Client: The target is alpha-ribazole-5'-phosphate phosphatase from a Rhodospirillaceae bacterium.

Target sequence: MQRNDLHIVTRWWWVRHAPVASTDFIYGHTDLPCDCSDTMAFAALAAHLPVPAVVVRSSLSRTRHTLEALIAAGWTEVAERLIVVEPAFTEQAFGAWEGVAWDQAASDPCYKTFWLYPFTVRPPGGGESFVDVMTRVRAAVRRLSSEYAGRDIVAVAHAGPIRAALALALNLTPEQVHAIAVDPLSVTCLEQRGTTWQVRRINTGYP

Starting nanobody, numbered sequentially: EVQLVESGGGLVQAGGSLRLSCVASGIDISSNIMAWYRQPPGNERDWVATIYEESITYADSVKGRFTVSRDNAKNTLYLQMNSLEPEDTATYYCWDDESQIWGQGTLVTVSS

Predicted starting complex, target first:
């Protein structure tokens, strides 16, 4: 029986979008703009992203704007390439709680239960649990890894989906993966090799 | 060995409803992550919804109008589509995470 000794390596480069102006309220998947004005940070990040790459973004405008700023900063071969818009990579939806100030949320027993059990409780009005995010991100990652096997995939997304990808790669619980910081414009690099994963970078800033 | 067969597509007027079915064999849909996708004519395949156990998530474009359900006894996944709009015109596919298998698709055409 002859076996192929080569492993196909699919490499995911997760980029969290640029900062949102205010973090005083729950914004979730609300389509808020981001601050792409730090041209030095974008130039540094752009210099460390692979070329060629499959480019994926969420359907939220802050990921599109971050991607456009990266291209403008010198990550250029992607300007003419297919950009995959993946709605399964949007940030966790907080439903009726989006737009509520964090300290206002702390005063209602419904919000208090969420903070005690944040990974399984779904906010009212179409909200998602973090387990819901993990499920849709896992499915999308596995589909795209199969479709683009052997490629570098740059995904511009949000803290929730990036944590979901880490949880998939490392078999982490929601609680464990929330111990990992995911900062704006950070890179988390995960390699898939067959059915296993290797973490190359977590929450890496540039410079 | 794994097979997914979609059915229930057809022509419907805007504002109407359709129910799609995906009959699975070779897998147990109750234990797998399953998803619905759609491909509008001349466009790329778009995510519609994902289901696993009690977790059901929807793309924003269909949330509130589409509902995923399943009948474990019939090993069948459903997509109930209400308040259909012309932009919902697409070939609809079901997909299984474990096997990475797609169905052959069923065409939905929404006329204005």
């Amino acid at each position: 029986m002859q076996r192929n000794d080569l492993h196909i390596v699919t490499r995911w480069w997760w980029v969290r979008h640029a900062p949102v102006a205010s973090t005083d309220f729950i914004y979730g998947h609300t389509d808020l703009p981001c601050d792409c004005s730090d041209t030095m940070a974008f130039a540094a990040l752009a210099a460390h992203l692979p070329v060629p790459a499959v480019v994926v973004r969420s359907s939220l405008s802050r990921t599109r704007h971050t991607l456009e700023a990266l291209i403008a900063a010198g990550w250029t071969e992607v300007a003419e390439r297919l950009i995959v818009v993946e709605p399964a990579f949007t940030e966790q939806a907080f439903g009726a709680w989006e737009g509520v100030a964090w300290d206002q949320a702390a005063s209602d027993p419904c919000y208090k239960t969420f903070w005690l059990y944040p990974f399984t409780v779904r906010p009212p009005g179409g909200g998602e649990s973090f387990v819901d995010v993990m499920t849709r991100v896992r499915a999308a990652v596995r589909r795209l890894s199969s479709e683009y096997a052997g490629r570098d995939i740059v995904a511009v997304a949000h803290a929730g989906p990036i944590r979901a990808a880490l949880a998939l790669a490392l078999n982490l619980t929601p609680e464990q993966v929330h111990a990992i910081a995911v900062d704006p414009l950070s890179v988390t690099c995960l390699e898939q090799r067959g059915t296993t994963w290797q973490v190359r970078r977590i929450n890496t800033g540039y410079p | 060995e794994v097979q997914l067969v979609e059915s229930g597509g057809g022509l419907v007027q805007a504002g109407g409803s359709l129910r799609l079915s995906c009959v699975a064999s070779g897998i147990d849909i109750s234990s797998n992550i399953m998803a619905w996708y759609r491909q509008p004519p001349g466009n790329e395949r778009d995510w519609v919804a994902t289901i696993y156990e009690e977790s059901i998530t929807y793309a924003d474009s269909v949330k509130g109008r589409f509902t995923v359900s399943r009948d474990n006894a019939k090993n069948t996944l459903y997509l109930q589509m209400n308040s259909l709009e012309p932009e919902d015109t697409a070939t609809y596919y079901c997909w299984d995470d474990e096997s990475q298998i797609w169905g052959q698709g069923t065409l939905v055409t929404v006329s204005s």

Consultant: All structures and binding outcomes discussed here are computed predictions, not measurements.

Client: What do p.Tyr52Leu and p.Ser55Gly do in the nanobody's CDR2?

Consultant: This candidate is predicted to bind far more weakly than the starting design. Originally, both residues rest against target Thr135, and Ser55 hydrogen-bonds to target Asp132. The candidate has no reliable docking, but losing the serine hydroxyl and the aromatic ring plausibly loosens that patch.

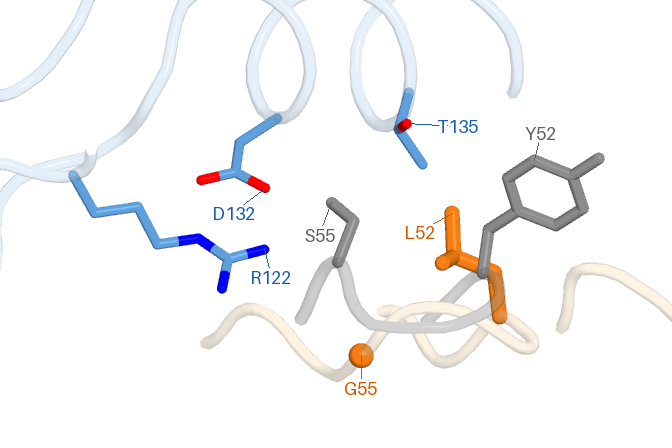
Substitutions p.Tyr52Leu and p.Ser55Gly with target Arg122, Asp132 and Thr135; old side chains are gray, new ones orange and target residues blue. Each close-up shows one of several predicted models, with close polar atoms joined by dashes; only those that persist from model to model count as bonds in the text.

Client: What about p.Asn32Tyr in CDR1 with p.Glu54Asp in CDR2?

Consultant: The pair outperforms the starting design in silico and becomes the incumbent. Glu54 reaches target Arg122 through a backbone hydrogen bond, whereas the shorter Asp54 forms a salt bridge with it. Position 32 makes no consistent contact either way, and binder Tyr52 eases off target Thr135. The charge pairing may help, though neither substitution is tested alone.

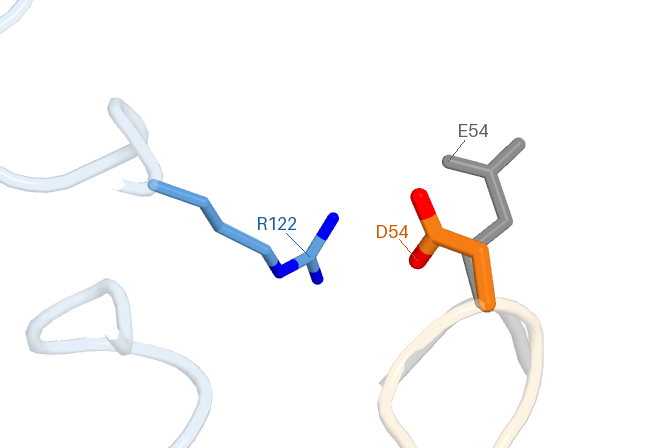
Substitution p.Glu54Asp with target Arg122.

Client: How does p.Thr50Leu fare alongside p.Ser55Gly, both in CDR2?

Consultant: It underperforms the incumbent in silico by a wide margin. Leu50 keeps threonine's contact with target Arg136 and adds Thr135, but Gly55 loses the hydrogen bond to target Asp132 and only grazes Arg122. Binder Tyr52 bonds to Asp132 instead, and framework contacts appear, while binder Ile33 and Thr57 lose target Arg138 and Arg136, respectively. The new contacts apparently cannot replace the old arrangement.

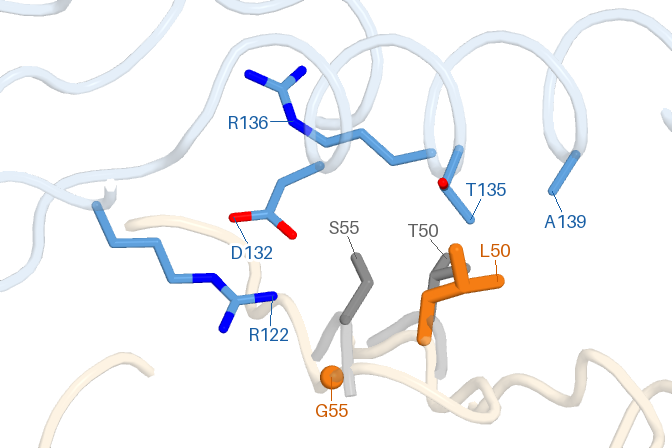
Substitutions p.Thr50Leu and p.Ser55Gly with target Arg122, Asp132, Thr135, Arg136 and Ala139.

Client: And p.Trp95Tyr with p.Glu98Asp in CDR3?

Consultant: Much weaker binding is predicted. In the incumbent, Trp95 lies against Ala139 and Arg143 on a target helix, while Glu98 only brushes target Arg142. The candidate's placement is uncertain. Tyrosine's smaller ring may cover the helix less well, but the accompanying substitution could also be responsible.

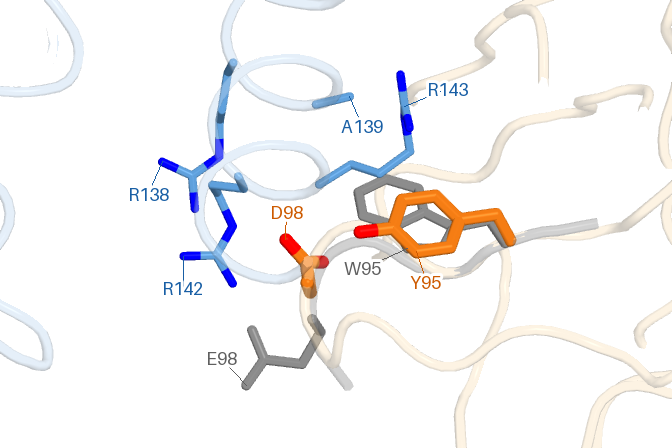
Substitutions p.Trp95Tyr and p.Glu98Asp, overlaid on the incumbent's pose, with target Arg138, Ala139, Arg142 and Arg143.

Client: Suppose p.Glu98Asp comes with p.Met34Leu in CDR1 instead?

Consultant: That candidate underperforms heavily in silico, with no dependable pose. Met34 has no lasting target contact and Glu98 is marginal, so the contacts do not explain this. Position 34 usually faces a nanobody's core, so an effect on loop support is conceivable. Since p.Glu98Asp appears here too, the previous loss cannot be pinned on position 95.

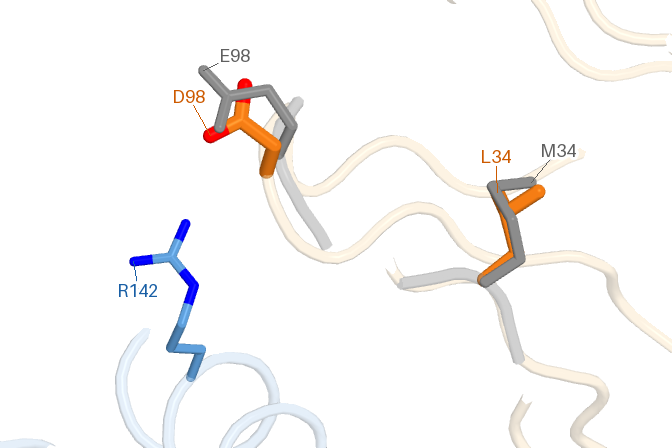
Substitutions p.Glu98Asp and p.Met34Leu, overlaid on the incumbent's pose, with target Arg142.

Client: What happens with p.Ser55Thr and p.Thr57Trp in CDR2?

Consultant: The candidate is expected to bind far more weakly. The incumbent's Ser55 hydrogen-bonds to target Asp132, and Thr57 sits against Asp132 and Arg136. No convincing complex emerges with the replacements. Thr55 retains a hydroxyl, but its extra methyl and the bulky Trp57 may crowd a patch suited to small residues.

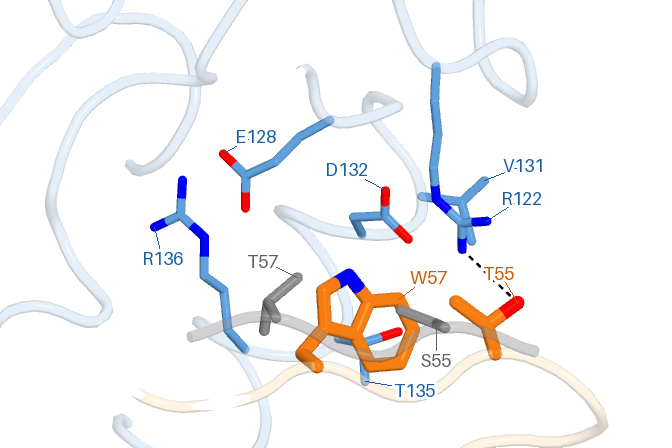
Substitutions p.Thr57Trp and p.Ser55Thr with target Arg122, Glu128, Val131, Asp132, Thr135 and Arg136.

Client: How about p.Tyr52Asp in CDR2 with p.Asp97Trp in CDR3?

Consultant: In silico, it underperforms badly. Tyr52 only skims target Thr135, but Asp97 forms salt bridges with target Arg138 and Arg142, plus a backbone hydrogen bond to the latter. The new contacts cannot be read reliably. Tryptophan offers those arginines no countercharge, and Asp52 might be repelled by target Asp132.

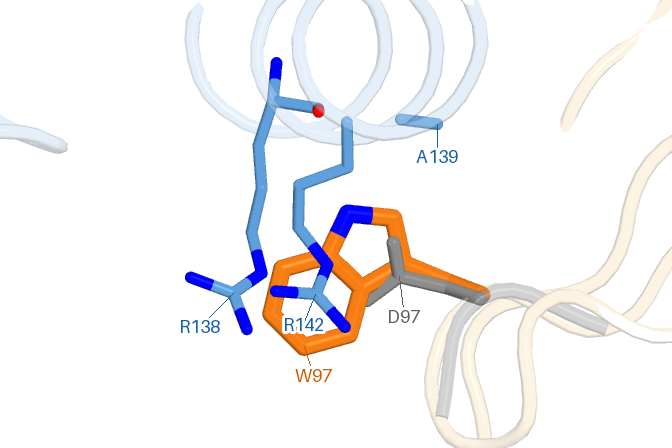
Substitution p.Asp97Trp, overlaid on the incumbent's pose, with target Arg138, Ala139 and Arg142.

Client: What comes of p.Ile33Leu in CDR1 and p.Asp54Phe in CDR2?

Consultant: Predicted binding is much weaker, and the docking is unresolved. Ile33 nestles against target Thr135 and Arg138, a fit that leucine's different branching could disturb. Phenylalanine also cannot reproduce Asp54's salt bridge to target Arg122. Either change could matter.

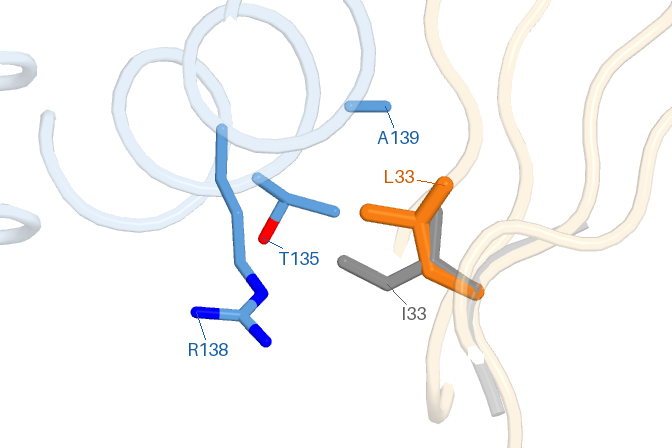
Substitution p.Ile33Leu, overlaid on the incumbent's pose, with target Thr135, Arg138 and Ala139.

Client: And p.Ala59Trp in CDR2 with p.Asp97Glu in CDR3?

Consultant: This candidate is predicted to bind more tightly and becomes the incumbent, retaining Tyr32 and Asp54. Ala59 hardly reaches Pro87 in a target loop, whereas Trp59 packs against it, and aromatic rings pair well with proline. Glu97 keeps the salt bridge to target Arg138 and still leans on Arg142, but loses aspartate's salt bridge and backbone hydrogen bond there. The added packing may outweigh that loss, although the two effects are not separated.

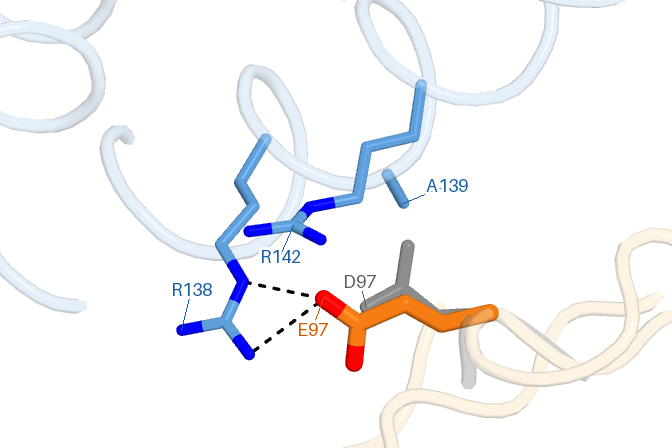
Substitution p.Asp97Glu with target Arg138, Ala139 and Arg142.

Client: From there, what do p.Tyr52Gln in CDR2 and p.Glu97Pro in CDR3 do?

Consultant: They underperform the incumbent greatly in silico, leaving no trustworthy pose. Tyr52 has little contact with target Thr135 to lose. Proline, however, removes the charge that Glu97 presents to target Arg138 and constrains the backbone, making it the likelier cause.

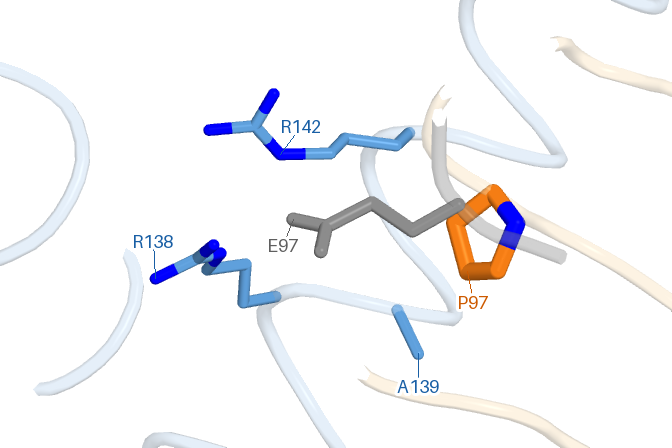
Substitution p.Glu97Pro, overlaid on the incumbent's pose, with target Arg138, Ala139 and Arg142.

Client: What of p.Ile33Lys in CDR1 with p.Ser55Ile in CDR2?

Consultant: Far weaker binding is expected. The incumbent's Ile33 covers target Thr135, Arg138 and Ala139, and Ser55 touches Thr135 while bonding to Asp132. The candidate cannot be placed with confidence. Lysine would bring positive charge near Arg138, and isoleucine has no hydroxyl for Asp132, so both look unfavorable.

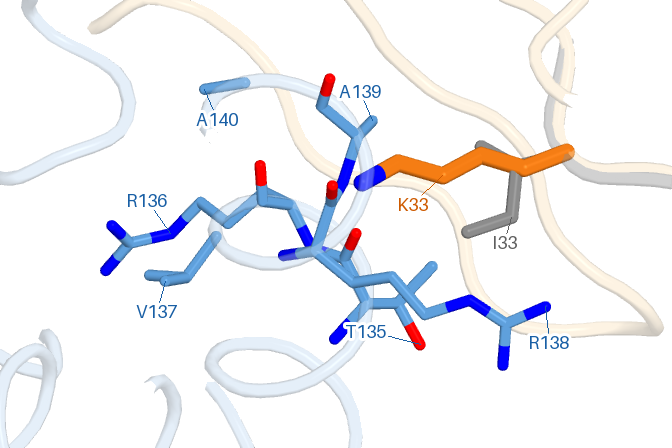
Substitution p.Ile33Lys, overlaid on the incumbent's pose, with target Thr135, Arg136, Val137, Arg138, Ala139 and Ala140.

Client: How do p.Ile33Asn in CDR1 and p.Glu97Gln in CDR3 compare?

Consultant: Together they underperform sharply in silico, without a settled pose. Asparagine puts a polar group where Ile33 provides hydrophobic packing on the target helix. Glutamine keeps Glu97's length but cannot form its salt bridge to target Arg138. That suggests charge matters at 97, though position 33 clouds the comparison.

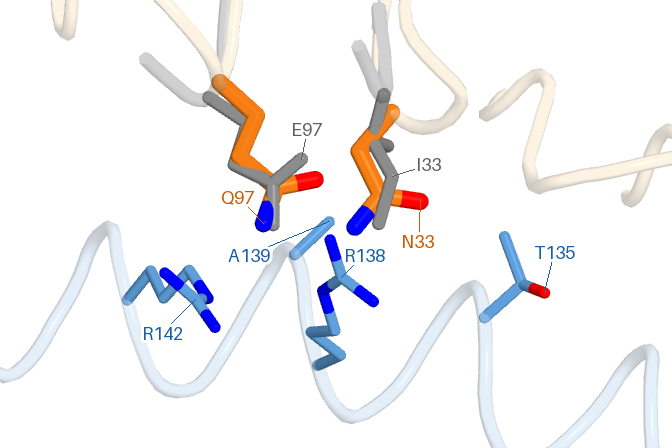
Substitutions p.Ile33Asn and p.Glu97Gln, overlaid on the incumbent's pose, with target Thr135, Arg138, Ala139 and Arg142.

Client: What follows from p.Tyr52Gly and p.Ser55Asp in CDR2?

Consultant: The candidate is predicted to bind much more weakly. Position 52 scarcely meets target Thr135 before or after. Asp55 hydrogen-bonds to Thr135, but puts negative charge beside target Asp132, formerly serine's partner. Binder Asp54 loses target Arg122, and binder Lys63 loses target Gly126. Repulsion plausibly shifts the loop, despite new CDR3 contacts with target Arg138 and Ser146.

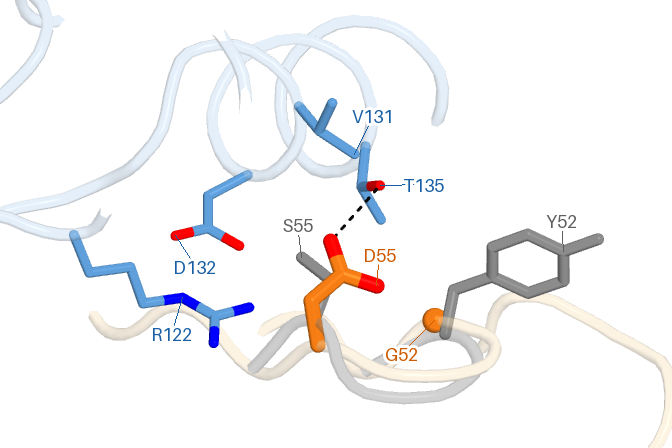
Substitutions p.Ser55Asp and p.Tyr52Gly with target Arg122, Val131, Asp132 and Thr135.

Client: And p.Asp54Phe with p.Thr57Pro, also in CDR2?

Consultant: In silico, this pair underperforms severely and yields no credible docking. In this incumbent, Asp54 holds target Arg122 through a backbone hydrogen bond, and Thr57 rests on target Asp132 and Arg136. Proline may distort the binder's strand, while phenylalanine removes an acid near the arginine.

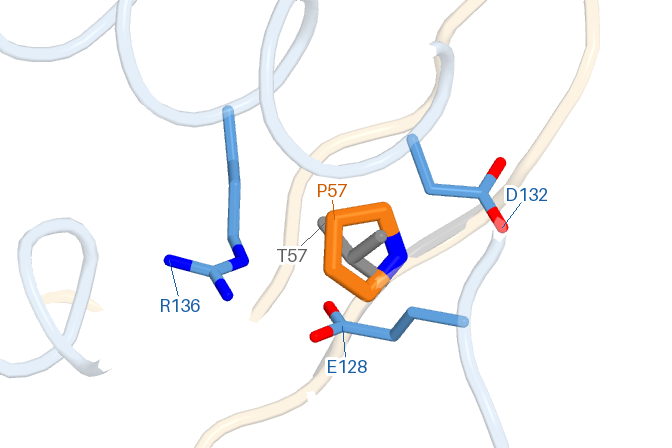
Substitution p.Thr57Pro, overlaid on the incumbent's pose, with target Glu128, Asp132 and Arg136.

Client: What about p.Ile33Val in CDR1 with p.Asp54Glu in CDR2?

Consultant: It is predicted to bind more weakly, though less drastically so. Val33 keeps target Thr135 and Arg138 but no longer reaches Ala139. Glu54 preserves the backbone hydrogen bond to target Arg122, and binder Gln100 gains a hydrogen bond to target Ser146. Reduced packing may explain the decline, but restoring Glu54 could contribute.

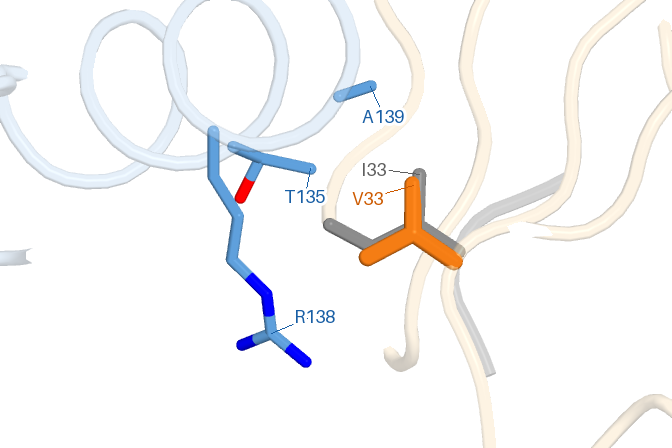
Substitution p.Ile33Val with target Thr135, Arg138 and Ala139.

Client: Which design comes out best overall?

Consultant: The incumbent carrying p.Asn32Tyr, p.Glu54Asp, p.Ala59Trp and p.Asp97Glu. It far outperforms the starting design in silico, with a confidently predicted interface.

Its sequence is: EVQLVESGGGLVQAGGSLRLSCVASGIDISSYIMAWYRQPPGNERDWVATIYEDSITYWDSVKGRFTVSRDNAKNTLYLQMNSLEPEDTATYYCWDEESQIWGQGTLVTVSS

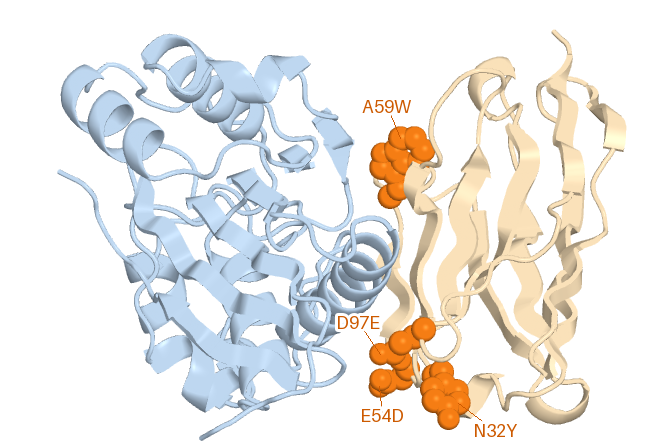
The whole final complex, with the target pale blue, the binder pale orange and side chains differing from the start as orange spheres.

Client: So what does this target want from a binder?

Consultant: The predictions favor close coverage of its arginine-rich helix, from Asp132 to Arg143. On the binder, that means hydrophobic Ile33 over target Thr135, Arg138 and Ala139, an acid at 97 facing target Arg138, and aromatic Tyr37, Trp95 and Trp102 around target Arg143. Small, neutral hydroxyl residues suit binder positions 50, 55 and 57, especially serine at 55 for target Asp132. Beside the helix, the favored design sets Trp47 and Trp59 against target Pro87, Asp54 by target Arg122, and Lys63 by target Gly126.

The predictions discourage negative charge beside target Asp132, polar or positive residues at binder position 33, loss of the acid at 54 or 97, glycine or branching at 55, and tryptophan or proline at 57. Because every candidate pairs two substitutions, these single-position preferences remain inferences.